Engineer: What is the target?

Analyst: It is an acetate–CoA ligase family protein from Candidatus Pacearchaeota, possibly just one domain of it.

Engineer: Here are the sequences.

Target: MRVLAEKEAEELLEKGGFNVVQRSFCFSRYGLRKSIKKIGFPFVLKAYGRNLFSKSKVEGVKSDVKTYTEALLEFKNLKKIKGSRGVLVQRKIKGKEFFVGLKRDSKSKFTVSFGFFVLNPKGEKEVVLRIFPAVKKKVKEIIKEANKHEKLSKKEKKSLEDFILEFFAFINKNKKISEIIADPLIVDGKNATVTGAKVVFG

Starting binder, 76 residues: MRSRERRVIVRISNLGKKDEKLRNRVIRQIRRLRRRIARARDAREFRRLLYPLFDVLIDFAERNPDVEVSARIRIR

Co-folded model of the target and the binder:
């Protein structure tokens, strides 16, 4: 079993035809300045390294960076993380956030995990995670449920549905991949953009 | 002073009767994580605990392919 570094996972999905957020890799302060100029504010900084796993995702990510001074501080902190080989500067984009995961079992069947936000009666934000066998009828039902809470446009519902179907096709064509995750997947109009990824082989 | 507590609700549907030992073990893991999530003091601690909970739920659903699992987790 081999978990790709997030940069490698994002590159694999991008080559697979998925929209992946604009991002730039850097190792030095000069490289950071160039990446910020290319990406623009606001952005997300992430530690990069072969041994950085998705379970340490919160510790290796600094969201919503708005100034160069802030970026320098966070860059230094991210490079100190064990196994870090550099920093990924990632465009911050707006939209509705989802979790989409597919996991293959030993019989080549798939389990889907799908996450979305709701507001409870007190106005508090909650995450709902649904985990079910991979059946296209269930995908439509889950999107309909999410729409009750996220208020998706027609274009956004189609974007999300198309993304999930393409995710199925991709993992099905790549037999060595056991798990793929888009988290967050950000949907805005006709765009469904991967802004965080996990890919597992074996 | 504790007016709001994080809430984790997990629902498991279509579970067969034959797998009760596995079910009980998974429920214990979920209850342990729920208690830690409920006591999380800030968003960083909460998010760190969220991913292990997802891993447990996904692993359970994989071993029980006809089972539907859902969780609802309050975010600050």
């Amino acid at each position: 079993m081999r978990v790709l570094a997030e940069k490698e996972a994002e590159e694999l999905l991008e080559k697979g035809g998925f929209n992946v957020v604009q991002r730039s890799f850097c190792f030095s302060r000069y490289g950071l300045r160039k990446s910020i100029k290319k990406i623009g504010f606001p952005f997300v900084l992430k530690a990069y390294g072969r041994n950085l796993f998705s379970k340490s995702k919160v510790e290796g990510v600094k969201s919503d960076v708005k100034t160069y001074t802030e970026a320098l501080l966070e860059f230094k902190n991210l490079k100190k993380i064990k196994g870090s080989r550099g920093v990924l500067v990632q465009r911050k984009i707006k939209g509705k956030e989802f979790f989409v995961g597919l996991k293959r079992d030993s019989k080549s069947k798939f389990t889907v995990s799908f996450g979305f936000f709701v507001l409870n009666p007190k106005g508090e934000k909650e995450v709902v995670l649904r985990i079910f066998p991979a059946v296209k009828k269930k995908v439509k039902e889950i999107i309909k449920e999410a729409n009750k809470h996220e208020k998706l446009s027609k274009k956004e519902k189609k974007s999300l549905e198309d993304f999930i179907l393409e995710f199925f096709a991709f993992i099905n064509k790549n037999k060595k991949i056991s798990e793929i995750i888009a988290d967050p997947l950000i949907v805005d109009g006709k765009n469904a953009t991967v802004t965080g990824a996990k890919v597992v082989f074996g | 002073m504790r007016s709001r507590e994080r809430r984790v609700i997990v629902r498991i549907s279509n579970l067969g009767k034959k797998d009760e030992k596995l079910r009980n073990r998974v429920i214990r893991q979920i209850r342990r994580l729920r208690r830690r999530i409920a006591r999380a003091r800030d968003a960083r601690e909460f998010r760190r605990l969220l991913y292990p909970l997802f891993d447990v739920l996904i692993d359970f659903a994989e071993r029980n392919p006809d089972v539907e699992v859902s969780a609802r987790i309050r975010i600050r």

What is the site like?

Analyst: It is mostly beta strands, with neighbouring helices and a loop, and it mixes hydrophobic and charged side chains. Structures and outcomes here are computed rather than measured, with each mutation's effect inferred from a model of the interface. The starting binder has no reliable predicted placement.

Engineer: Is I73V predicted to make the binder less effective?

Analyst: No, more effective. V73, in the binder's second strand, forms a backbone hydrogen bond with target V127. Valine suits strands and may fit better here, though there is no trustworthy earlier pose to compare. This variant becomes the working design.

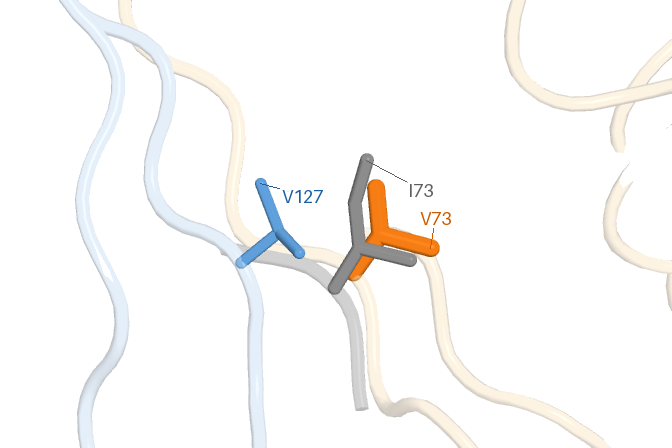
I73V near target V127, with the old side chain in gray, the new one in orange and the target in blue. In every panel, a dashed line is a polar contact in that particular model; the text counts only contacts that most of the models share.

Engineer: Up, down or flat: what does V69I do to predicted binding?

Analyst: Up, by a lot. Either residue at this second-strand position rests against target I131 and hydrogen-bonds to its backbone. Elsewhere, binder R48 reaches target V58, L50 meets target V127, and E62 gains a backbone bond to target S106, while A61 leaves target I131. The gain may reflect this wider settling, since the local contacts don't explain it. I69 is kept.

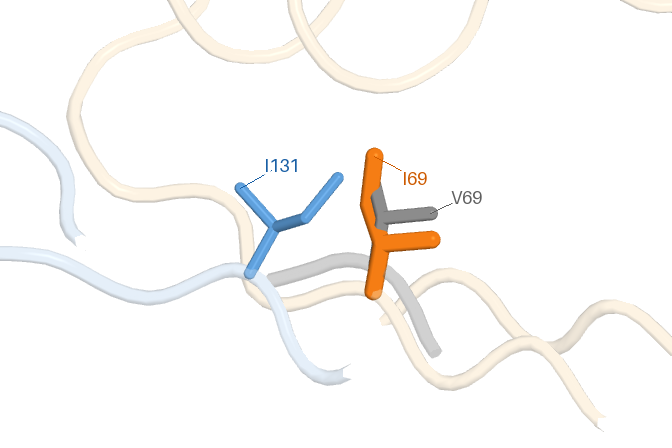
V69I beside target I131.

Engineer: Does R76H undermine what the working design does well?

Analyst: No, it keeps pace in the prediction. Neither arginine nor histidine makes lasting contact with the target from the binder's tail. R76 stays.

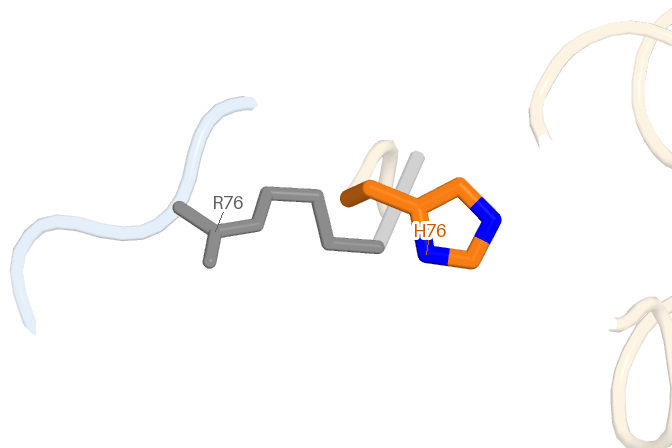
R76H, with no target residue close enough to draw.

Engineer: Would E68P be expected to raise or lower binding?

Analyst: Lower it, sharply. E68, in the second strand, lies against target F132 and K138 and forms a salt bridge with that lysine. Proline only grazes target I131, and the binder shifts, gaining contacts elsewhere but losing those of R48 with target V58 and I75 with target F117. Losing the charge pair probably hurts, and proline also suits strands poorly. E68 stays.

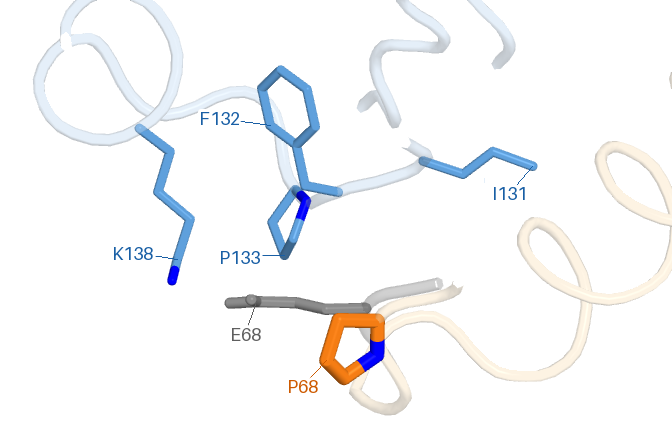
E68P with target I131, F132, P133 and K138.

Engineer: Does P65D make the binder less effective in the model?

Analyst: Yes, far less. P65, in the loop before the second strand, sits against target D105 and K107. Aspartate forms a salt bridge with K107 but puts a negative charge beside D105. The pose moves, and binder E62 loses its backbone bond to target S106. Repulsion plausibly outweighs the new pairing, so P65 remains.

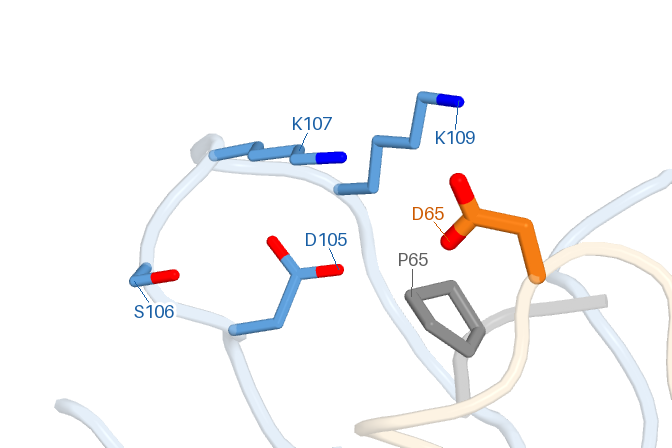
P65D near target D105, S106, K107 and K109.

Engineer: Up, down or flat for I58R?

Analyst: Predicted binding goes steeply down. I58, on the second helix, nestles against target S113 and I131. Arginine trades that for a salt bridge with target E179, close to the like charge of target K198, and binder L50 loses target V127. This spot appears to need hydrophobic packing more than a charge pair. I58 stays.

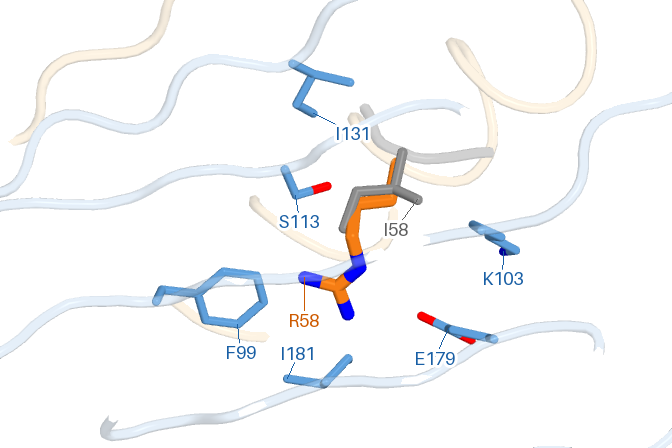
I58R among target F99, K103, S113, I131, E179 and I181.

Engineer: Does R74V undermine the working design?

Analyst: Yes, the predicted loss is large. Both side chains lie against target E124 and E126 from the second strand, but with valine, binder R48, L50 and E62 lose their contacts with target V58, V127 and S106, respectively. A long, positive side chain presumably suits those acidic neighbours better and helps seat the whole binder. R74 stays.

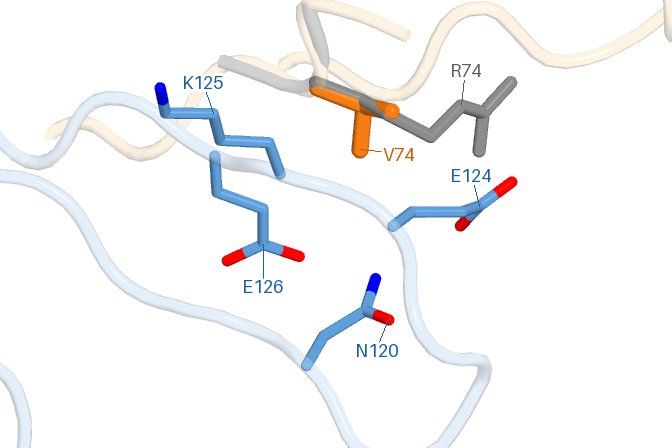
R74V with target N120, E124, K125 and E126.

Engineer: Would E68I be expected to raise or lower binding?

Analyst: Lower it, by a wide margin. Where glutamate meets target F132 and pairs with target K138, isoleucine leaves the model unable to place the binder reliably. Isoleucine is comfortable in strands, so the missing charge is the likelier cause shared with the proline variant. E68 is retained.

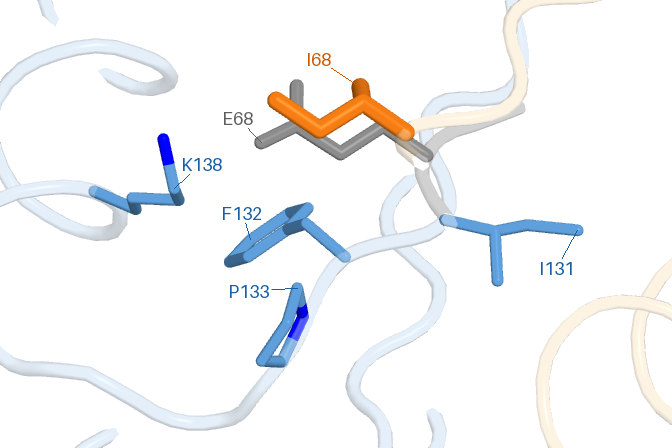
E68I near target I131, F132, P133 and K138.

Engineer: Are E62A and S70E together predicted to make the binder less effective?

Analyst: No, more effective. On the second helix, A62 gives up glutamate's salt bridge with target K103 and its contact with target D105, but still touches K103 and bonds backbone to backbone with target S106. In the second strand, E70 still lies against target R130, though it loses serine's hydrogen bond and sits near the like charge of target E145. Binder R44 gains contact with target E59, while Y51 loses a hydrogen bond to target D183 and E68 and R72 lose some packing.

Removing an acid near target D105 could help, as could adding one near target R130, but neither mutation can be credited alone. Both are carried forward.

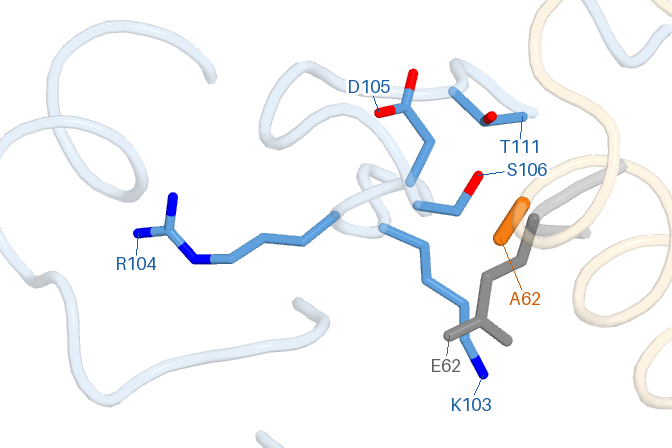
E62A with target K103, R104, D105, S106 and T111.

Engineer: Up, down or flat: how does V56L affect predicted binding?

Analyst: Flat. This second-helix position has no persistent contact with the target as valine or leucine, so the extra bulk seems to matter little. V56 stays.

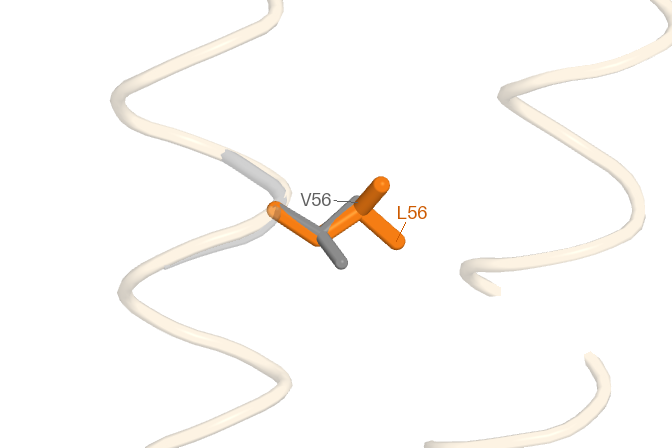
V56L, with no target residue within drawing range.

Engineer: Does P65K undermine the working design?

Analyst: No, it is predicted to hold level. Lysine gives up proline's contacts with target D105 and K107, and binder A62 loses its backbone bond to target S106. Those contacts seem dispensable here, which supports blaming aspartate's charge earlier, although the surrounding design has changed. With nothing gained, P65 stays.

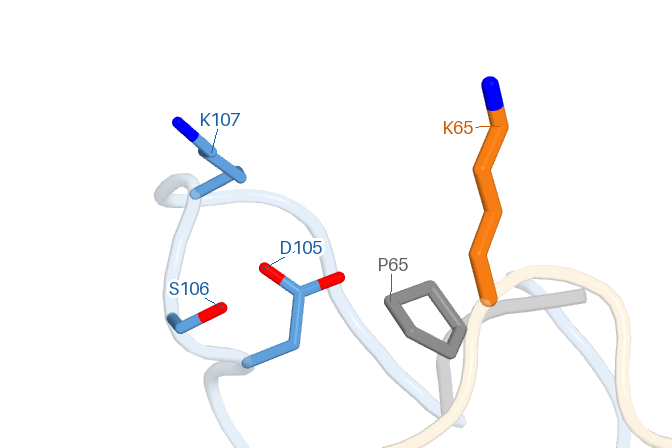
P65K beside target D105, S106 and K107.

Engineer: Would R44K be expected to raise or lower binding?

Analyst: Raise it, most likely. Arginine, on the second helix, forms a salt bridge with target E59. Lysine rests against target V58 instead, and binder F54 gains contact with target F99. The slimmer side chain may let the helix settle closer to these hydrophobic residues, making up for the lost bridge. K44 joins the working design.

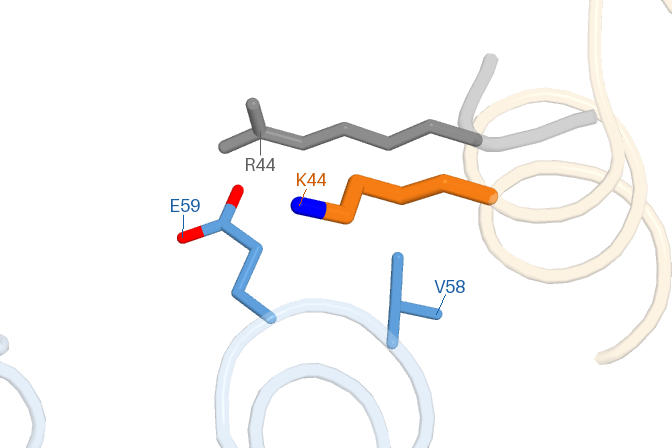
R44K near target V58 and E59.

Engineer: Does K44M make the binder less effective?

Analyst: Yes, less effective, according to the prediction. Methionine only brushes target V58 and E59, losing lysine's firmer contact with V58, and binder L50 comes off target V127. Hydrophobicity alone seems insufficient, and a positive charge near target E59 may help even without a salt bridge. K44 stays.

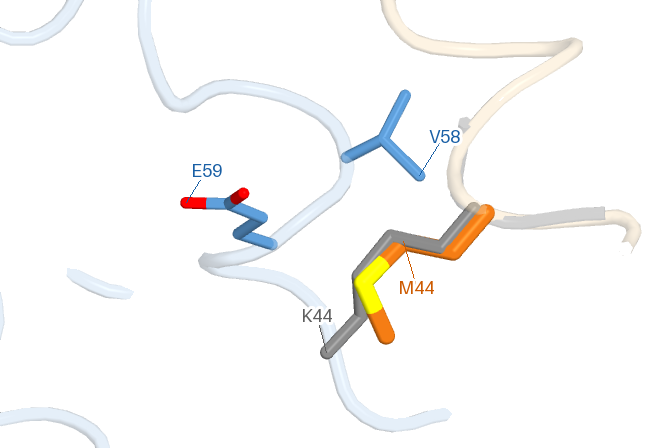
K44M near target V58 and E59.

Engineer: Up, down or flat for R32E?

Analyst: Flat, as modelled. Neither residue engages the target from this position on the first helix, which is probably why reversing the charge makes little difference. R32 remains.

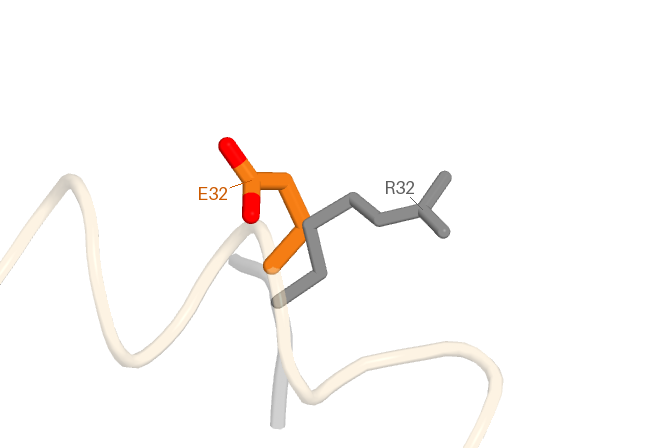
R32E, with no target residue near enough to show.

Engineer: Does I69V undermine the working design?

Analyst: No, predicted binding keeps pace. Valine preserves the packing and backbone bond with target I131. Binder A61 regains I131, while F54 loses target F99. Isoleucine's large earlier advantage therefore seems to depend on the rest of the sequence, and the contacts don't show why. I69 stays.

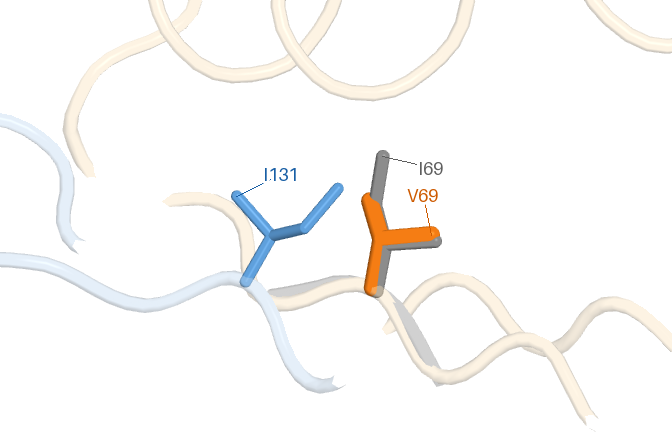
I69V beside target I131.

Engineer: Which design comes out best overall?

Analyst: The one carrying R44K, E62A, V69I, S70E and I73V. Its predicted binding is far better than the start's, and its interface is modelled with confidence.

Final binder: MRSRERRVIVRISNLGKKDEKLRNRVIRQIRRLRRRIARARDAKEFRRLLYPLFDVLIDFAARNPDVEIEARVRIR

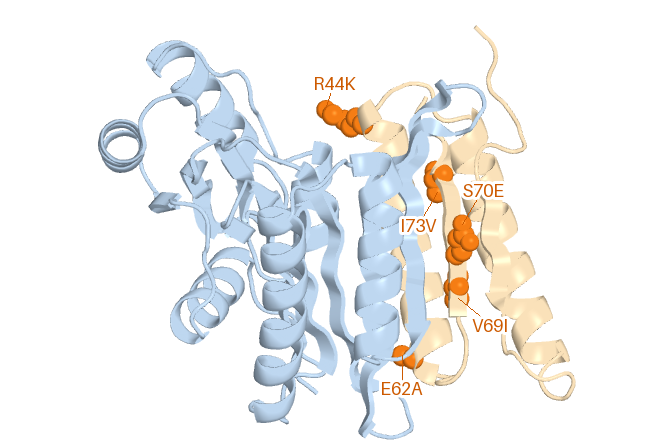
The whole final complex, with the target in pale blue, the binder in pale orange and the side chains that differ from the start as orange spheres.

Engineer: What does this target want from a binder?

Analyst: The predictions favor a strand paired with the target's own, with a helix packed alongside. Binder I69, A71, V73 and I75 form backbone bonds with target I131, L129, V127 and K125, respectively. Valine is favored at 73, and either valine or isoleucine serves at 69 in the final setting.

On the helix, binder L50, F54 and I58 cover a hydrophobic patch formed by target F99, V127, L129 and I131, although only I58 is varied here. Around that core, the predictions favor glutamate at binder 68 for target K138, arginine at 74 beside target E124 and E126, and lysine at 44 against target V58. A62 and E70 are supported only as a pair.

They disfavor arginine at binder 58, aspartate at 65, proline or isoleucine at 68, valine at 74 and methionine at 44. The mutations at 32, 56 and 76, which lack steady target contact, make little difference. A new salt bridge is no guarantee of better predicted binding, especially when it displaces hydrophobic packing or brings like charges together.